A tyrosine, set in a loop beside two lysines, marks the binding site on this target, an RNase H type-1 domain-containing protein from Acidobacteriota.

Target sequence: MKVPPENYLIAHTDGGARGNPGPAGYGVVIHDAQGGKVAALSQYLGKQTNNFAEYQALIGALEYAVEHGPKALKVVSDSELLVRQIKGIYKVKEPTLRDLHGRASQLINKLQWFEIEHVLRGHNREADELANTAMDKGSGRAPFRPPQAPQKSQTEFNGIVRGGKIELLSGHLPEGTAVEVRVKPAK

Starting minibinder, 65 residues: MNFGEARRALIALMRRIAAEGREPDEDDHEEFKAIVAGLNDEEKEVLYRLMDRFALRRAAYLRSQ

Computed backbone of the complex, before any changes:
């Protein structure tokens, strides 16, 4: 049993994909041993599996810890498979995961101290939010709903024609924004 | 699945892994997740501990061969 050093980092990691495979991303929140937040990491991964994203979150946390401070890291993950594979409880069979596992192992070997812990889903909320944001931002089309034919959009702005120009009565649009104009159908 | 059905399914999975002379892997984990998907957190924890104990004993047994 290893005793943690007086100073170490705690990383909460989460990775996911919208679909398996699908647009994937990860989030990592890093605190010091006193509970102060020191970093937040987030990255879009392209089209990948959930397990791939979880491993990339771990690697992101490990890379940070190798480059910073005490070179001592505790990882908290809600991925049962990842935690068990890193602890050596489960075999790593899939070639891509085996490569990521090997990379993670190389990074772990550069640390003075490392532990990994599983937590139940819901106890990892901030990392989950970062991962979701990365997936949404990187995909460009994540949960895009086409304009609903029967529903008027909340993205509509009211305007009035003055001097041959359309003046917005409410809201604000960046200069140069292309718009589609609809004459009010109240008649 | 209810807990009784899930426990029986997990035992069947563990028996298959042992019969094949191997350790559990990611494919087995996917099957295990499906087995426990409908259970509450307490029930899941019971079955996770059972699977972990099995996996550790499998690894130790195979090393001793």
């Amino acid at each position: 049993m290893k005793v943690p050093p007086e100073n170490y980092l705690i990383a909460h990691t989460d990775g996911g994909a919208r679909g398996n495979p699908g647009p994937a991303g990860y989030g990592v929140v890093i605190h010091d041993a006193q509970g102060g937040k020191v970093a937040a990491l987030s990255q879009y991964l392209g089209k990948q599996t959930n397990n791939f994203a979880e491993y990339q979150a771990l690697i992101g946390a490990l890379e940070y810890a190798v480059e910073h401070g005490p070179k001592a890291l505790k990882v908290v993950s809600d991925s049962e498979l990842l935690v068990r594979q890193i602890k050596g409880i489960y075999k790593v069979k899939e070639p891509t995961l085996r490569d990521l596992h090997g990379r993670a192992s190389q990074l772990i070997n550069k640390l003075q101290w490392f532990e990994i812990e599983h937590v139940l889903r819901g106890h990892n909320r901030e990392a989950d939010e970062l991962a979701n944001t990365a997936m949404d931002k990187g995909s460009g089309r994540a949960p895009f709903r086409p304009p609903q034919a029967p529903q008027k959009s909340q993205t509509e702005f009211n305007g009035i024609v003055r001097g041959g120009k359309i003046e917005l009565l409410s809201g604000h649009l960046p200069e140069g924004t292309a718009v589609e104009v609809r004459v009010k159908p109240a008649k | 699945m209810n807990f009784g059905e899930a426990r029986r399914a997990l035992i069947a999975l563990m028996r298959r892994i042992a019969a094949e002379g191997r350790e559990p892997d990611e494919d087995d984990h996917e099957e295990f997740k499906a087995i426990v998907a409908g259970l509450n957190d307490e029930e899941k924890e019971v079955l996770y501990r059972l699977m972990d104990r099995f996996a550790l004993r499998r690894a130790a047994y195979l090393r001793s061969q």

Every structure and change in binding here is a computed prediction, not an experimental observation.

At the start, the binder's loop before helix 2 and the beginning of that helix meet the target's Tyr90 to Glu94 loop. Binder helix 3 lies across target Glu80, Arg84, Ile89 and Tyr90. Each round makes substitutions in the parent, the best binder so far.

## Round 1: positions 8 and 48

What do R8E in helix 1 and Y48M in helix 3 do?

They leave predicted binding about the same, and the parent stays. Position 8 has no lasting target contact in either form. Met48 rests against target Glu80 and Arg84 as Tyr48 does, but lacks the hydrogen bond to Glu80. Binder Asp25 also loses its salt bridge to target Lys93, so neither link seems essential here.

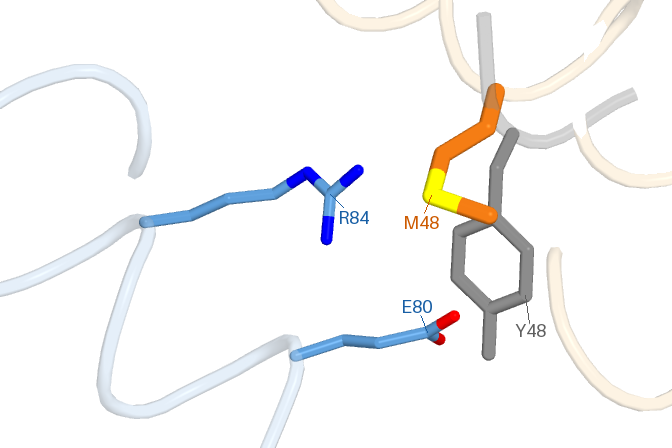
Y48M beside target Glu80 and Arg84, with the old side chain gray, the new one orange and target residues blue. Dashes in these pictures mark polar contacts in a single prediction; the discussion ignores those that don't recur across predictions.

## Round 2: position 51

How does M51F, in helix 3, compare?

It scores about level with the parent and is not kept. Methionine and phenylalanine both lean on target Tyr90, and an aromatic ring apparently adds little to that nonpolar contact.

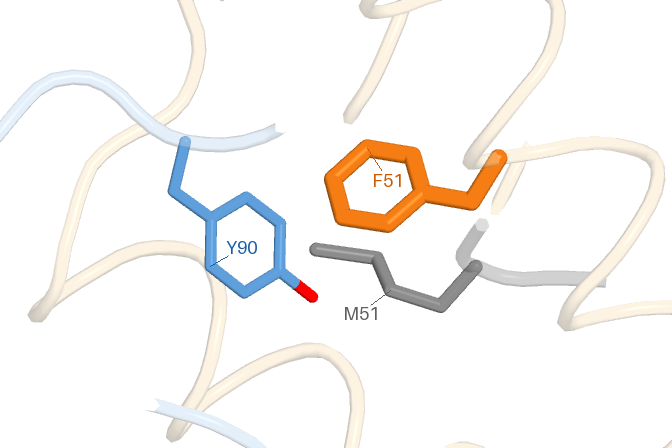
M51F next to target Tyr90.

## Round 3: positions 24 and 52

What follows from P24D in the loop and D52Y in helix 3?

The pair scores below the parent and is dropped. In the parent, Pro24 lies against target Tyr90 and shares a backbone hydrogen bond with Lys91, while binder Asp52 forms a salt bridge with target Arg84. The variant cannot be placed reliably, so lost nonpolar packing and a lost charge pair are only possible causes.

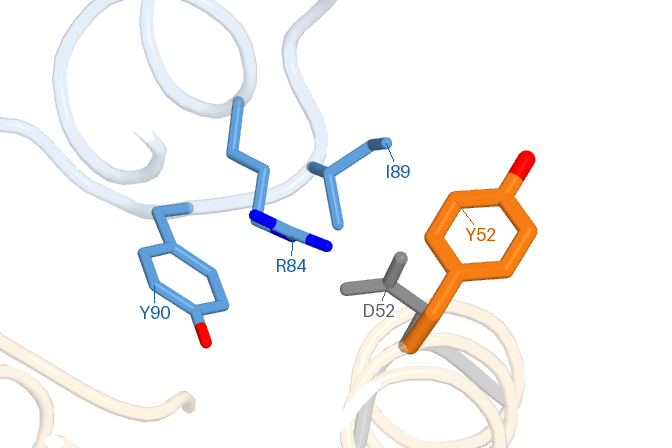
D52Y overlaid on the parent's pose, near target Arg84, Ile89 and Tyr90.

## Round 4: positions 26 and 56

How do E26D in helix 2 and L56W in helix 3 fare?

They are predicted to weaken binding, so the parent stands. Its Glu26 reaches among target Leu81, Val92, Lys93 and Leu97 to hydrogen-bond with the backbone of Lys93 and Glu94, and its Leu56 touches target Ile89. Aspartate may be too short, or tryptophan too bulky, but no dependable binding geometry emerges to check either idea.

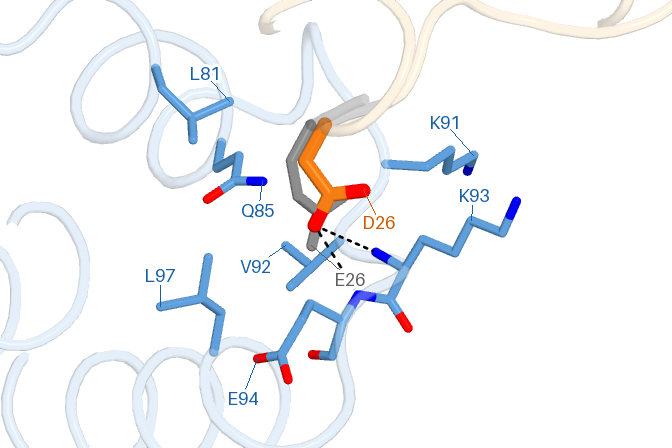
E26D among target Leu81, Val92, Lys93, Glu94 and Leu97.

## Round 5: positions 29 and 52

What about H29Y in helix 2 with D52L in helix 3?

This variant scores below the parent and is discarded. Binder His29 fits against target Glu80, Leu81 and Tyr90, where tyrosine might be crowded, and leucine cannot reproduce the salt bridge from binder Asp52 to target Arg84. With the variant's placement uncertain, either could be responsible.

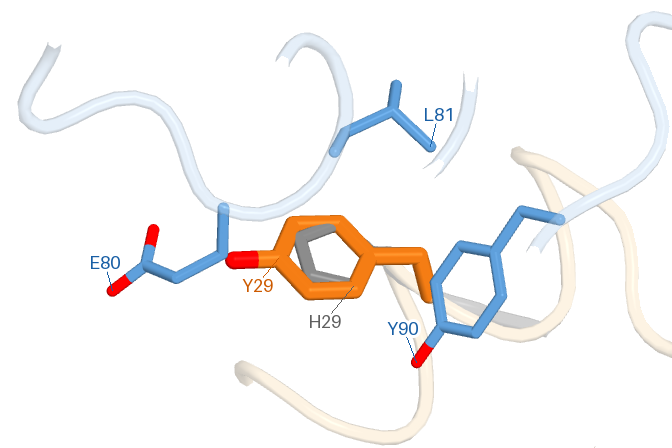
H29Y overlaid on the parent's pose, with target Glu80, Leu81 and Tyr90.

## Round 6: positions 24 and 29

What happens with P24L in the loop and H29Q in helix 2?

Together they are predicted to strengthen binding, and the variant becomes the parent. Leu24 preserves proline's contact with target Tyr90 and its backbone bond to Lys91. Binder Gln29 gives up histidine's contact with target Glu80, stays against Leu81 and Tyr90, and adds hydrogen bonds to Arg84 and Tyr90. Its flexible amide plausibly helps, though neither substitution is tested alone.

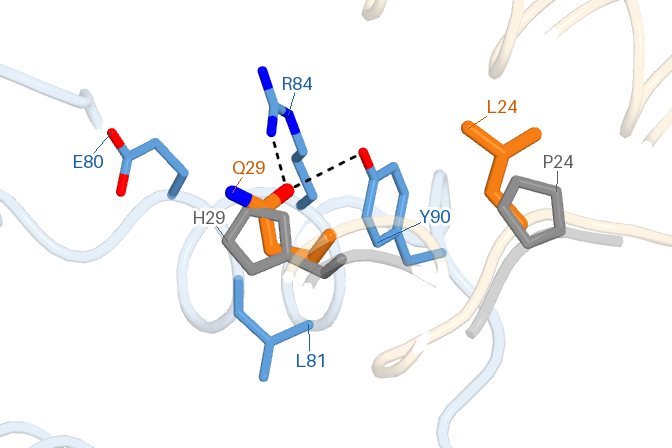
H29Q and P24L with target Glu80, Leu81, Arg84 and Tyr90.

## Round 7: position 44

How does K44Y, in helix 3, fare?

It scores above the parent and is carried forward. Lys44 has no settled partner, whereas Tyr44 hydrogen-bonds to target Glu80 and lies against His118 and Leu120. A ring tipped with a hydroxyl seems to suit this partly nonpolar, partly acidic patch. Along the helix, binder Glu45 gains contact with target Leu120, and binder Tyr48 and Met51 make new contacts with target Arg84.

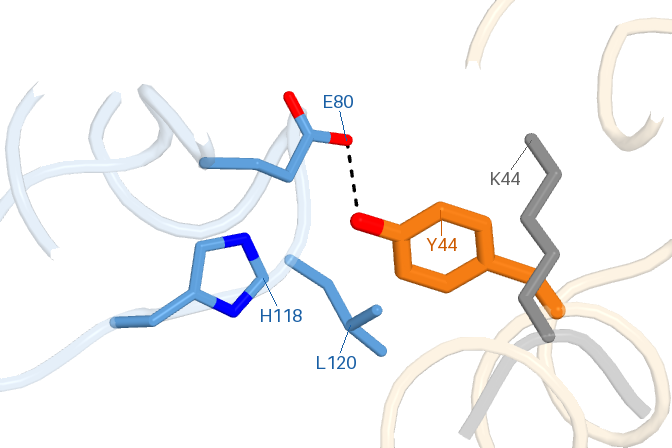
K44Y beside target Glu80, His118 and Leu120.

## Round 8: positions 19 and 56

What comes of A19E in helix 1 and L56R in helix 3?

The result scores far below the parent, which stays. Position 19 has no stable target contact before or after. Arg56, however, replaces a nonpolar side chain with a positive charge near target Arg84, making repulsion a likely cause. The binder shifts toward target Asn20 and Asn51, and its Leu24 lets go of target Tyr90 and Lys91.

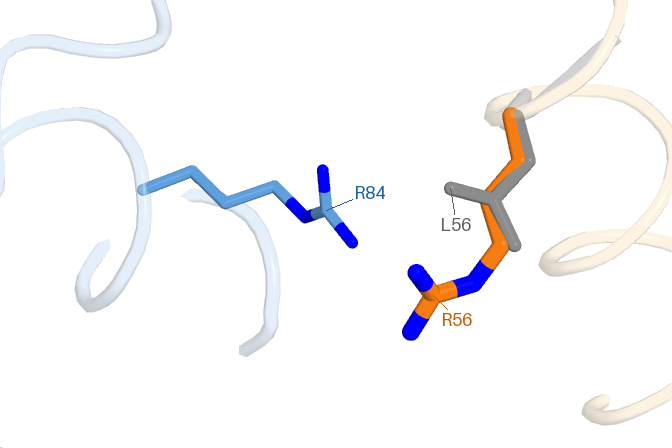
L56R near target Arg84, with the parent overlaid on the variant's pose.

## Round 9: positions 29 and 48

Where do Q29H in helix 2 and Y48D in helix 3 lead?

They are predicted to weaken binding greatly, and neither is kept. His29 regains its earlier packing but lacks glutamine's hydrogen bonds to target Arg84 and Tyr90. Asp48 forms a salt bridge with target Arg84, yet surrenders tyrosine's packing on Glu80, Arg84 and His118 and sits near the like-charged Glu80. The new bridge apparently cannot offset the combined costs.

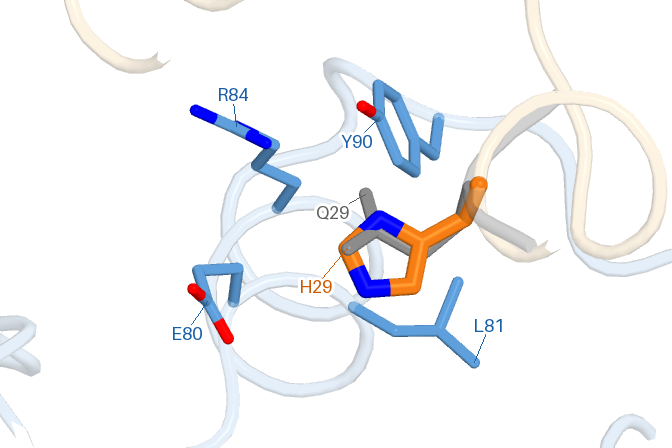
Q29H among target Glu80, Leu81, Arg84 and Tyr90.

## Round 10: positions 24 and 26

How do L24I in the loop and E26Y in helix 2 compare?

They score far below the parent and are set aside. Tyrosine probably cannot copy the hydrogen bonds from binder Glu26 to target Gln85 and the Lys93 and Glu94 backbone. Isoleucine, branched nearer the backbone, might also disturb position 24's fit against target Tyr90 and Lys91. No trustworthy pose is available to settle the cause.

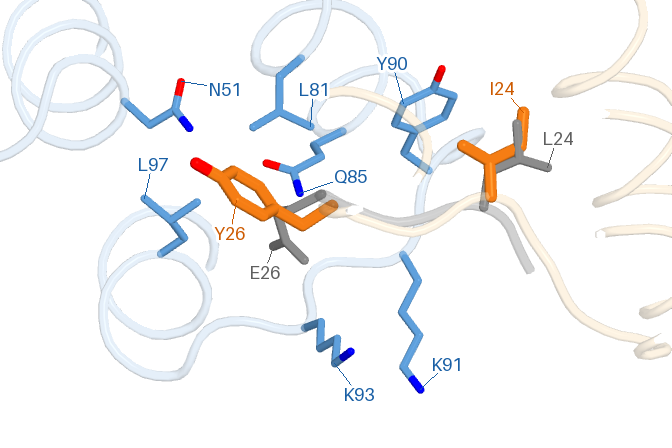
E26Y and L24I overlaid on the parent's pose, near target Leu81, Gln85, Tyr90, Lys91 and Lys93.

## Round 11: positions 32 and 51

What do F32K in helix 2 and M51Y in helix 3 do?

The pair scores above the parent and replaces it. Phe32 only grazes target Glu80 and Arg84, while Lys32 forms a salt bridge with Glu80. Tyr51 trades methionine's packing on target Arg84 for a faint touch on Glu80. The binder also moves: its Leu24 leaves target Tyr90 and Lys91, its Glu26 backbone bonds to target Asn51, and its Gln29 bonds to target Glu80. The charge pair may drive the gain, but its effect is not isolated.

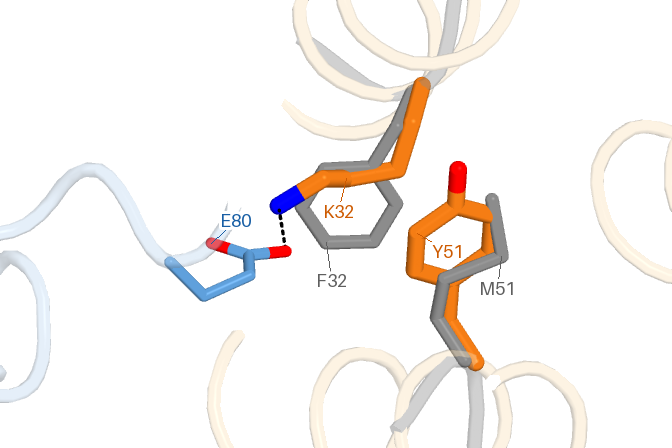
F32K and M51Y near target Glu80, with the parent overlaid on the variant's pose.

## Round 12: positions 26 and 48

What is the effect of E26Q in helix 2 with Y48H in helix 3?

Binding is predicted to weaken sharply, so the parent remains. Gln26 keeps only the contact with target Leu81, losing glutamate's hydrogen bonds. His48 still meets target Glu80 and His118 but not Leu120. The binder shifts, taking its Glu30 away from target Asn20 and Thr49. The target loop's backbone may prefer a carboxylate to an amide, although the smaller ring at 48 could contribute.

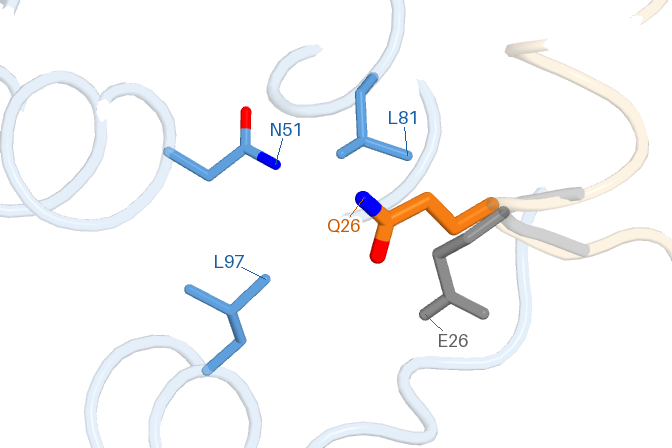
E26Q with target Asn51, Leu81 and Leu97, the parent overlaid on the variant's pose.

## Round 13: positions 23 and 28

How do E23D in the loop and D28V in helix 2 turn out?

They score far below the parent and are not adopted. Asp23 makes a salt bridge with target Lys91, which Glu23 merely brushes, and position 28 has no steady partner either way. These local contacts do not explain the drop. Rearrangements elsewhere may matter, including lost hydrogen bonds from binder Glu26 to target Asn51 and binder Gln29 to target Glu80.

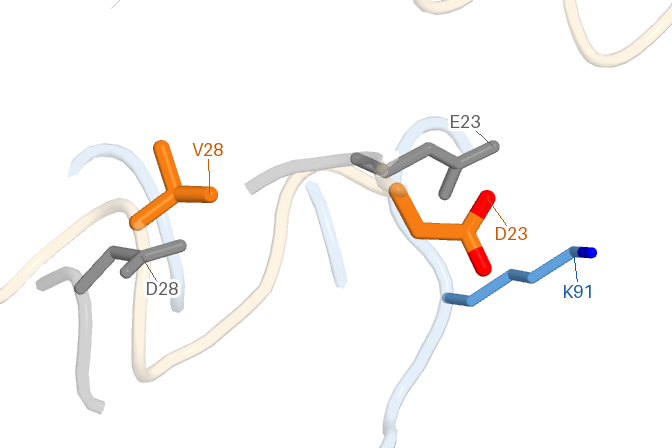
E23D and D28V with target Lys91.

## Round 14: positions 32 and 56

What follows from K32N in helix 2 and L56A in helix 3?

These substitutions are predicted to weaken binding markedly, and the parent is retained. Asn32 loses the salt bridge to target Glu80, and Ala56 loses leucine's packing on target Arg84. Both shorter side chains seem unable to reach a partner. Binder Gln29 also loses its bond to target Glu80, while binder Asp52 comes close to that like charge.

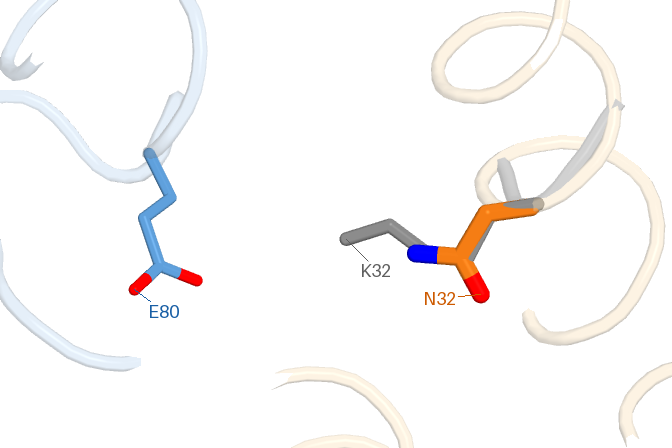
K32N beside target Glu80.

## Round 15: positions 45 and 55

What about E45D and A55F, both in helix 3?

The variant scores below the parent and goes no further. Position 45 still rests on target Leu120, and position 55 still only skims target Tyr90, so these contacts offer no clear reason. Elsewhere the changes are mixed: binder Asp41 gains a salt bridge to target Arg121, while binder Gln29 and Tyr48 lose contacts with target Glu80.

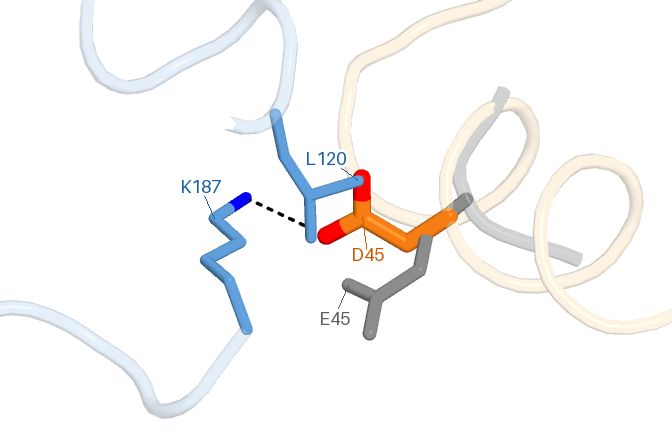
E45D with target Leu120 and Lys187.

## Round 16: position 37

What does A37S, in helix 2, do?

Predicted binding is essentially unchanged, and the parent stays. Alanine and serine alike hardly reach target Arg121, so the added hydroxyl appears to find no useful partner.

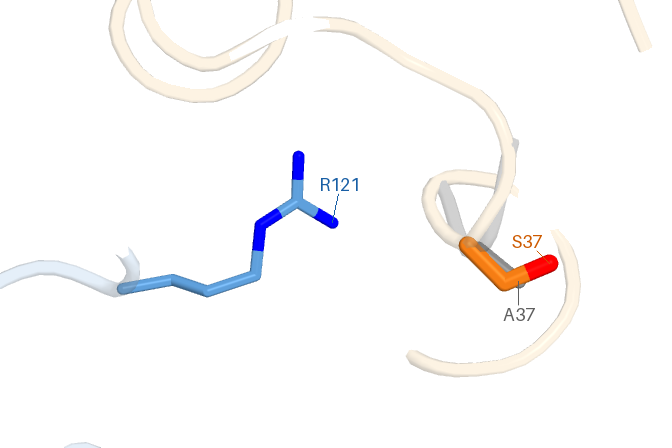
A37S near target Arg121.

## Round 17: positions 23 and 58

How does E23D in the loop fare alongside R58Y in helix 3?

The pair scores about even with the parent and is not kept. Asp23 sits more fully against target Lys91, while position 58 has no regular contact in either form. The binder shifts, restoring its Leu24 contacts with target Tyr90 and Lys91 but losing some around its Glu26. Since E23D is tolerated here, D28V is the likelier cause of round 13's drop, though neither is tried alone.

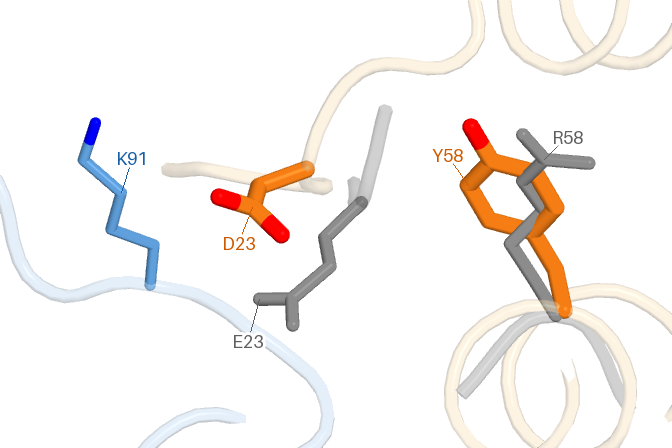
E23D and R58Y with target Lys91, the parent overlaid on the variant's pose.

## The design and its lessons

The best design comes from round 11. It carries P24L, H29Q, F32K, K44Y and M51Y, and scores far above the start.

Final sequence: MNFGEARRALIALMRRIAAEGRELDEDDQEEKKAIVAGLNDEEYEVLYRLYDRFALRRAAYLRSQ

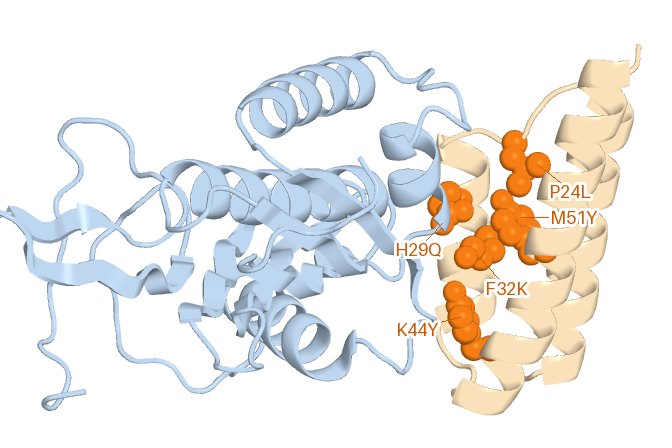
The final complex, with the target pale blue, the binder pale orange and side chains that differ from the start as orange spheres.

The predictions favor a polar face on binder helix 2. Glutamate at 26 bonds to target Gln85 and the Lys93 and Glu94 backbone. Every variant replacing it scores lower, although each carries a second substitution. Glutamine at 29 and lysine at 32 offer target Glu80 a hydrogen bond and an opposite charge. Binder Glu30 bonds to target Thr49, Asn50 and Asn51, and binder Lys33 pairs with target Glu54, but neither position is varied.

On helix 3, the predictions favor tyrosines at 44 and 48, the first ending up against target Arg121 and the second against Glu80, His118 and Leu120. Aspartate at 52 and leucine at 56 give target Arg84 a salt bridge and nonpolar packing, while the untested binder Asp41 pairs with target Arg125.

They disfavor variants that put an acid at 48 beside target Glu80, put a positive charge at 56 beside target Arg84, or shorten 32 and 56 together. A new salt bridge is no guarantee of stronger predicted binding when existing hydrogen bonds and packing are lost along with it.